Researcher: The target is a NADAR domain-containing protein from Clostridium botulinum: MNKNLEKKSKNILKLENLKGLKRIVYKGNYYKFNQNPALKKYLIEAKGLILVETSPYDKIWGIGLSEEDPRAWDSNQWLGTNWLGIVLTRLRDDLIKKEKI

The starting nanobody, numbered sequentially like the target, is: QVQLQESGGGLEQPGGSLRLSCATSGVTSRIGLVGWYRQAPGKQRELVATFSSRGKIHYADFVEGRFTISRDNAKNTVYLQMNGLRPEDTAVYYCHAGARDGPFVVGEQYWGQGTQVTVSS

The two are predicted to dock like this:
């Protein structure tokens, strides 16, 4: 068995699982914000800005820092990739475009 | 937009005191965390102290109880009281603010132009 091919196959499956998780997270938040007009209003008011998920324990979906950590407020010091923030940013942009706001 | 303007820097003797002020203006409801950084010549900018939107205060280890950050919301001003000054505190001090919109932290930040603090023997 070629170990390089097995490694490559596992990486492809991991990427596809992550894409599926992003789609699920997007969809769930679409309903959450459409069911909560006050949160939706704040989401739209952040137009043009990246939303940030402050989570000290999640360096993939969040920035790896709590809101109480000063580094969370300087994007050059983030410890995580902020995937949830990115998904929410995309959702906001899609909502603005769909509703012509 | 948020604008930050520092003042209160100057020349001081070791063991002396200075009070830095950071006047905030513009859409100040966007301010989620505010604080002070410093940068000495040839060194990287480093955190000094912060004041969070929840009222939590953080100090860098080198402060060693000598500096106090405070806020006057009526004046939209953040202060850094600096006591027990040392030559190694010589730096340009910058006011910094991180942004939020309602419950959301957002990826925008603001910097002042800096105020020079010089501590000499």
């Amino acid at each position: 068995m070629n170990k390089n091919l097995e490694k490559k196959s596992k990486n492809i499956l991991k990427l596809e699982n992550l894409k599926g998780l992003k789609r699920i997270v997007y969809k769930g938040n679409y309903y959450k914000f459409n069911q909560n007009p006050a949160l939706k209003k704040y989401l739209i008011e952040a137009k043009g800005l990246i939303l940030v998920e402050t989570s000290p324990y999640d360096k993939i979906w969040g920035i790896g820092l709590s809101e109480e950590d000063p580094r969370a407020w300087d994007s050059n010091q983030w410890l995580g990739t902020n995937w949830l923030g990115i998904v929410l940013t995309r959702l906001r942009d899609d909502l603005i475009k769909k509703e012509k706001i | 937009q948020v604008q930050l303007q520092e003042s209160g820097g100057g020349l001081e003797q070791p063991g002396g005191s200075l009070r830095l002020s950071c006047a905030t203006s513009g859409v100040t409801s966007r301010i989620g965390l505010v604080g002070w950084y410093r940068q000495a010549p040839g060194k990287q900018r480093e955190l000094v102290a912060t004041f969070s939107s929840r009222g939590k205060i953080h100090y860098a280890d080198f402060v060693e109880g000598r500096f106090t950050i405070s806020r006057d919301n009526a004046k939209n001003t953040v202060y850094l009281q600096m006591n027990g000054l040392r030559p190694e505190d010589t730096a340009v001090y910058y006011c910094h603010a991180g942004a939020r919109d309602g419950p959301f932290v957002v990826g925008e930040q603001y910097w002042g132009q800096g105020t020079q603090v010089t501590v000499s023997s």

Modeller: Every structure and effect here is a computed prediction, unconfirmed by experiment.

Researcher: Binder G102, in CDR3, grazes target Y42. How does G102A fare?

Modeller: Far worse in the prediction, with no reliable pose. The loop may need a backbone shape that only glycine adopts easily.

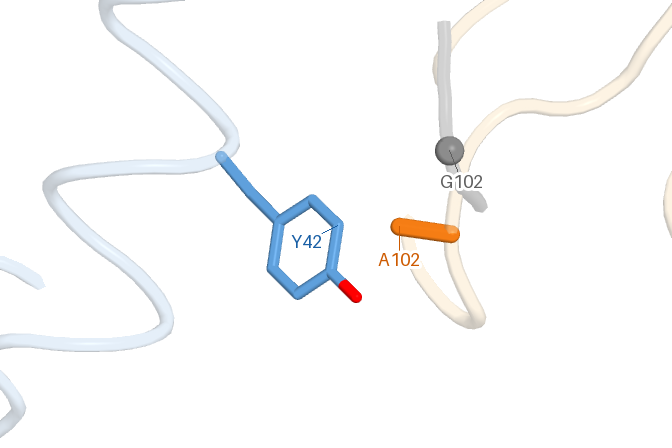
G102A beside target Y42, with the old side chain gray, the new one orange and target residues blue. Only one of the repeated predictions is pictured each time, with dashes for its possible hydrogen bonds; only those that persist from model to model count as bonds in the text.

Researcher: R54, in CDR2, forms a salt bridge with target E67. How does R54S bind?

Modeller: Comparably, by prediction, so the template, our best design so far, stays. Serine hydrogen-bonds to target E68, perhaps offsetting the lost bridge.

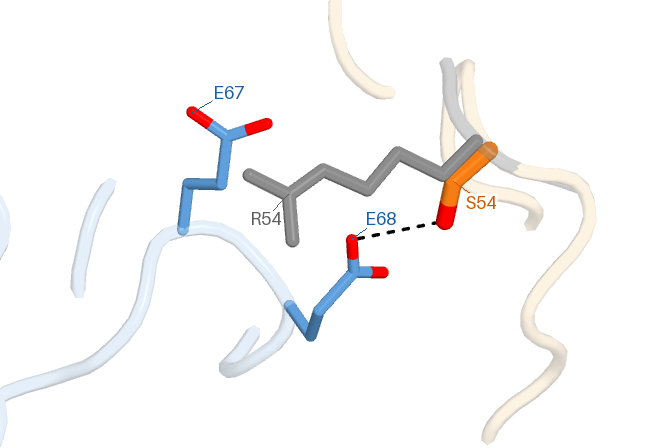
R54S with target E67 and E68.

Researcher: CDR2's K56 rests against target E68, and CDR3's A99 brushes target W73. Which way does affinity move with K56N plus A99S?

Modeller: Upward, as modelled, and this becomes the template. N56 hydrogen-bonds to E68, while S99 still hardly reaches W73. The new bond may help, but neither mutation is tested alone.

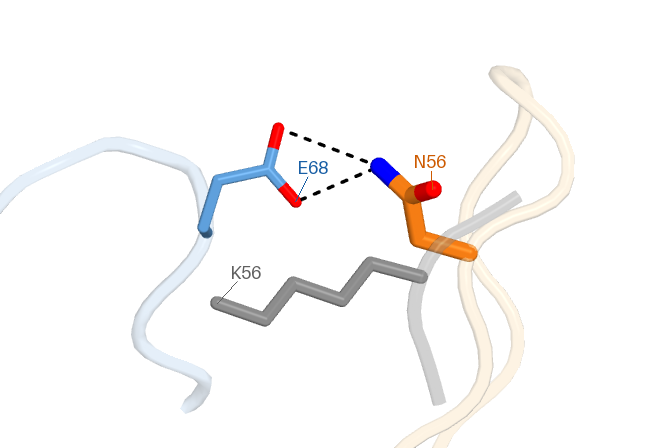
K56N with target E68.

Researcher: G98, in CDR3, lightly touches target W73. How does G98A fare?

Modeller: It is predicted to fare much worse, and its placement is uncertain. Even a methyl group may crowd or strain the loop.

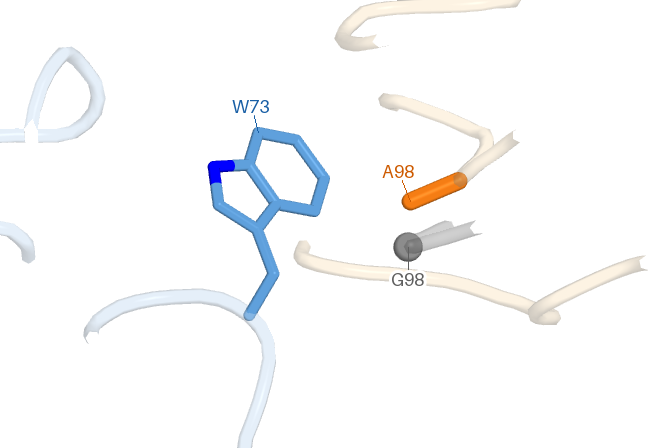
G98A with target W73.

Researcher: CDR1's G32 skims target W73, as G102 does target Y42. How does binding compare after G32L and G102F?

Modeller: Predicted binding is far worse, without a dependable pose. Losing G102 could be enough, given the alanine mutant.

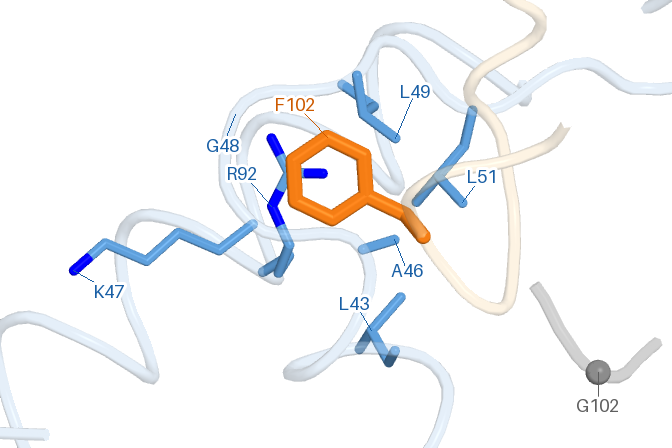
G102F laid onto the template's pose, near target L43, A46, L49 and L51.

Researcher: In CDR3, V105 pairs backbones with target V52 and packs against V52, T54 and W73, while Q109 hydrogen-bonds to target D74. Where do V105T and Q109E take affinity?

Modeller: Steeply downward in the model. T105 keeps those contacts but brings a hydroxyl into largely nonpolar surroundings. E109 loses the hydrogen bond and puts a negative charge near D74. Either could be costly.

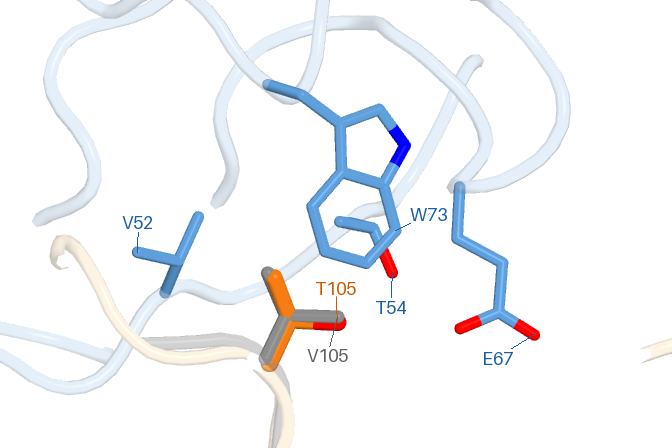
V105T among target V52, T54, E67 and W73.

Researcher: Back at G98, with its faint contact to target W73, how does G98V fare?

Modeller: Far worse, with no credible pose predicted. Like alanine, valine suggests this spot needs glycine's smallness or flexibility.

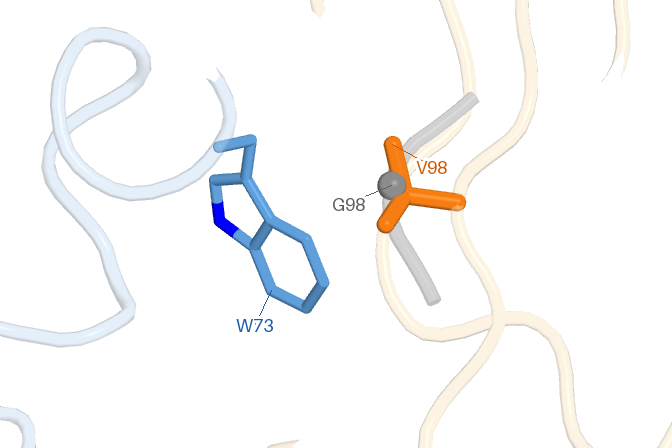
G98V with target W73.

Researcher: CDR1's R30 hydrogen-bonds to the backbone of target E45, and G102 grazes target Y42. How does R30V with G102I bind?

Modeller: Much worse, by prediction, and the pose is unresolved. Valine cannot make arginine's side-chain bond, but replacing G102 may explain the drop by itself.

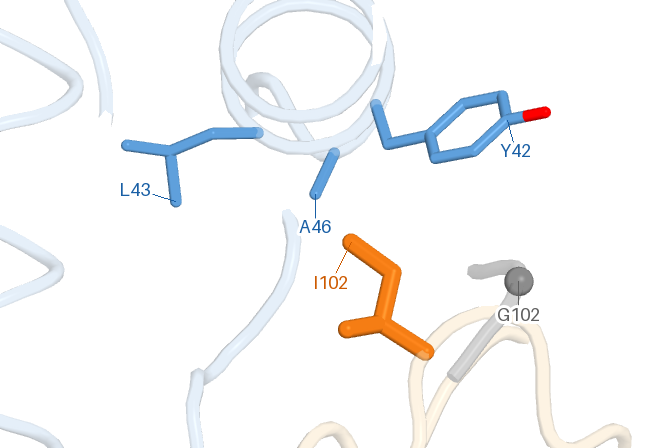
G102I near target Y42, L43 and A46.

Researcher: G32 skims target W73. CDR3's D101 lies against the like-charged target E45 and hydrogen-bonds to target A46's backbone. Which way do G32L and D101N move affinity?

Modeller: Sharply downward, as computed. L32 packs against target E67 and W73, and N101 bonds to target Y42's backbone instead. Binder R30 loses its bond to E45, and R54 its bridge to E67. That rearrangement may outweigh any relief of repulsion.

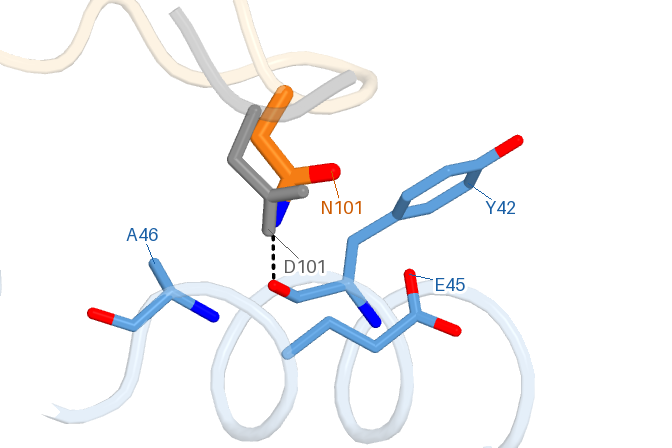
D101N with target Y42, E45 and A46.

Researcher: CDR1's L33 packs against target W73, which S99 brushes. How does L33I with S99Y fare?

Modeller: Worse, in the prediction. Both positions touch W73 much as before, and binder R54 even gains a bridge to target E68, so the contacts don't explain it.

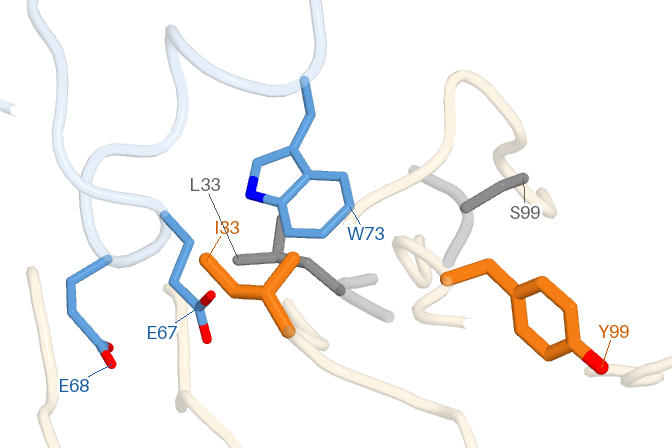
L33I and S99Y with target E67, E68 and W73.

Researcher: In CDR2, S52 has no lasting contact and N56 hydrogen-bonds to target E68. How does binding compare after S52G and N56I?

Modeller: It is predicted to bind better, and becomes the template. G52 grazes E68, I56 and binder L33 pack against it, and binder R54 gains a backbone hydrogen bond to it. CDR2 may settle more snugly around this glutamate, though the credit can't be divided.

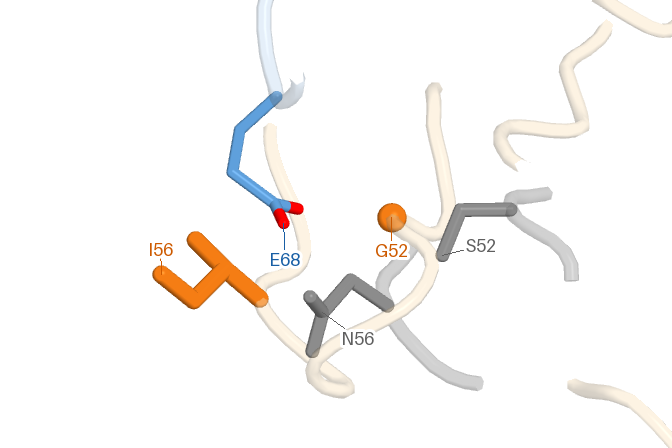
N56I and S52G with target E68.

Researcher: L33 now packs against target E68, D69, P70 and W73. CDR3's F104 sits among target F33, Y42, L43 and L51. Where do L33Q and F104M take affinity?

Modeller: Far downward, by prediction. Q33 bonds to P70's backbone but leaves E68 and D69, while M104 keeps only Y42 and L51. Methionine probably fills this hydrophobic pocket less well than a ring, though both mutations may contribute.

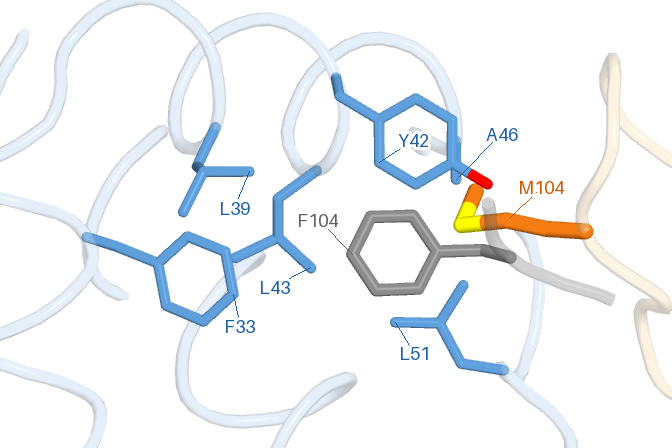
F104M among target F33, Y42, L43 and L51.

Researcher: F104 occupies that pocket, and V105 lies against target V52, T54 and W73. How does F104L with V105T fare?

Modeller: Far worse in the model, which finds no trustworthy pose. Shrinking one hydrophobic anchor and making its neighbour polar plausibly loosens CDR3.

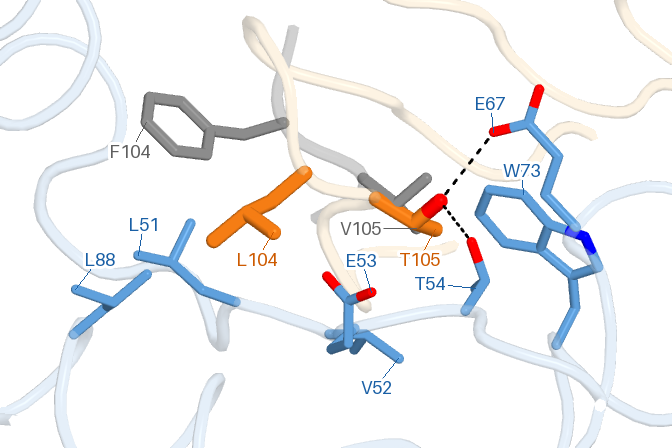
V105T and F104L with target L51, V52, T54 and W73.

Researcher: CDR3's G107 makes a backbone hydrogen bond with target I50. How does G107L bind?

Modeller: Better, as predicted, and it becomes the template. Leucine keeps that bond and adds packing against target I50, V52, W73 and W78, probably covering a hydrophobic patch that glycine leaves bare.

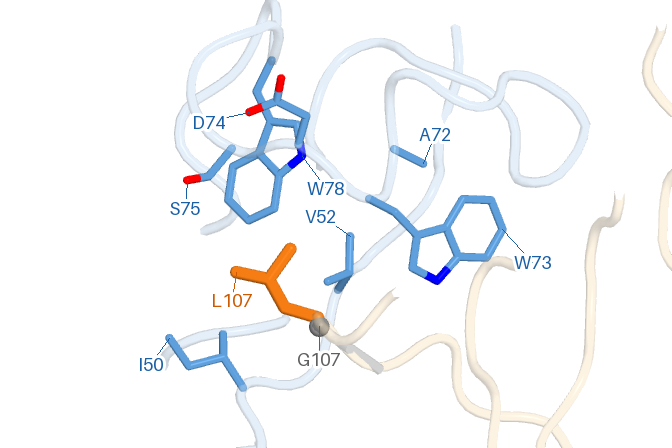
G107L among target I50, V52, W73 and W78.

Researcher: S99 now hydrogen-bonds through its backbone to target W73. Which way does S99M move affinity?

Modeller: Predicted affinity stays about level, so serine remains. The bond survives, as it needs no particular side chain. Binder R30 loses its bond to target E45 at little apparent cost.

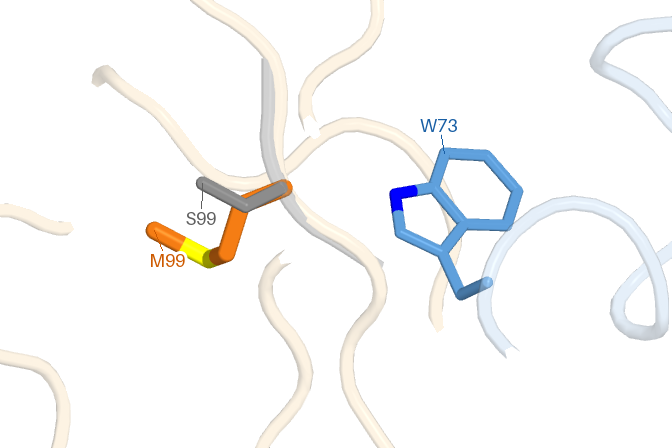
S99M with target W73.

Researcher: R54 now bridges target E67 and E68, and also packs against E68 and bonds to it through the backbone. How does R54F fare?

Modeller: About equally in the prediction, so arginine stays. Phenylalanine packs against both glutamates and keeps the backbone bond. As with serine, the charge seems dispensable.

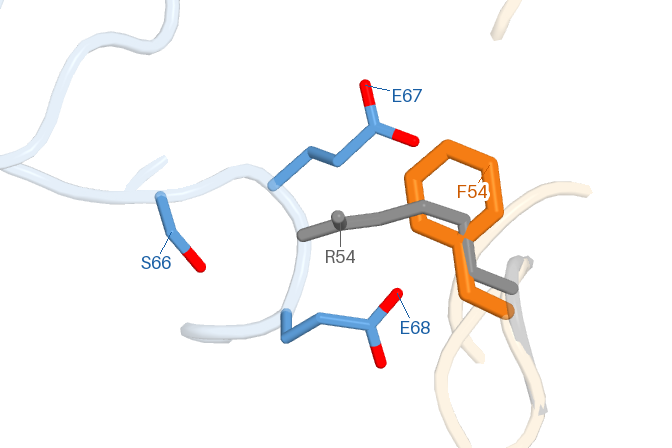
R54F with target S66, E67 and E68.

Researcher: G98 and G102 lightly touch target W73 and Y42, respectively. How does binding compare after G98P and G102T?

Modeller: It is predicted to be far worse. P98 packs against W73, T102 has no stable contact, and binder R54 loses both salt bridges. Replacing both glycines probably distorts CDR3.

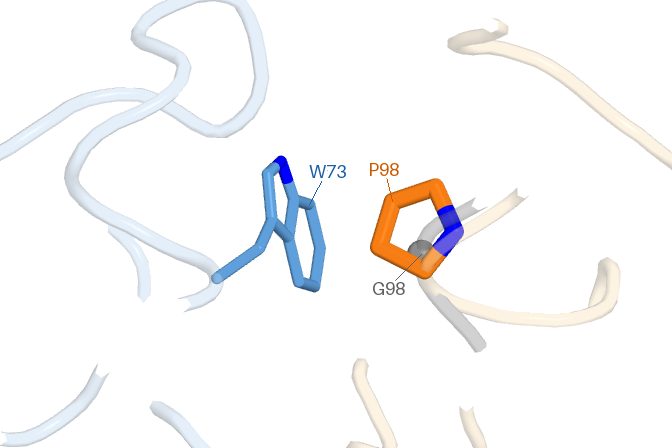
G98P with target W73.

Researcher: Which design is best overall?

Modeller: The one carrying S52G, K56I, A99S and G107L. It is predicted to bind far better than the start, with a confidently modelled interface: QVQLQESGGGLEQPGGSLRLSCATSGVTSRIGLVGWYRQAPGKQRELVATFGSRGIIHYADFVEGRFTISRDNAKNTVYLQMNGLRPEDTAVYYCHAGSRDGPFVVLEQYWGQGTQVTVSS

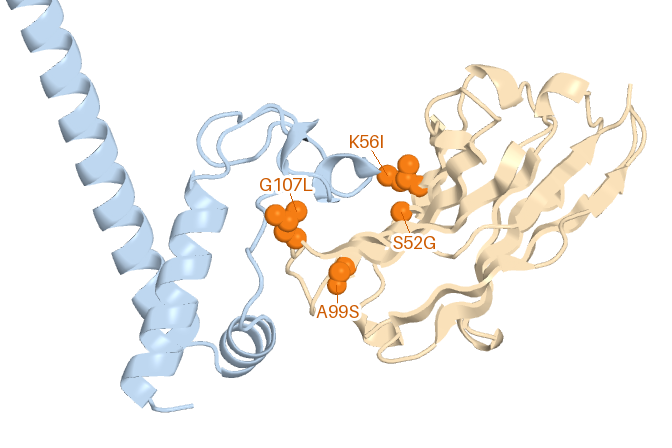
The final complex, with the target pale blue, the binder pale orange and side chains that differ from the start as orange spheres.

Researcher: What does this target want from a binder?

Modeller: The predictions favor a CDR3 that pairs its backbone with target I50 and V52 and presents hydrophobic side chains. That means aromatic F104 in the pocket of target F33, Y42, L43 and L51, nonpolar V105 against target V52, T54 and W73, and L107 reaching target W73 and W78. Around target E68, they favor close packing from L33 and from I56 paired with G52, while binder positions 54 and 99 accept some variety.

Above all, they favor keeping G98 and G102, although both make little contact. Replacing G32, F104 or V105, or placing an acid near target D74, also looks risky, though that evidence comes only from double mutants.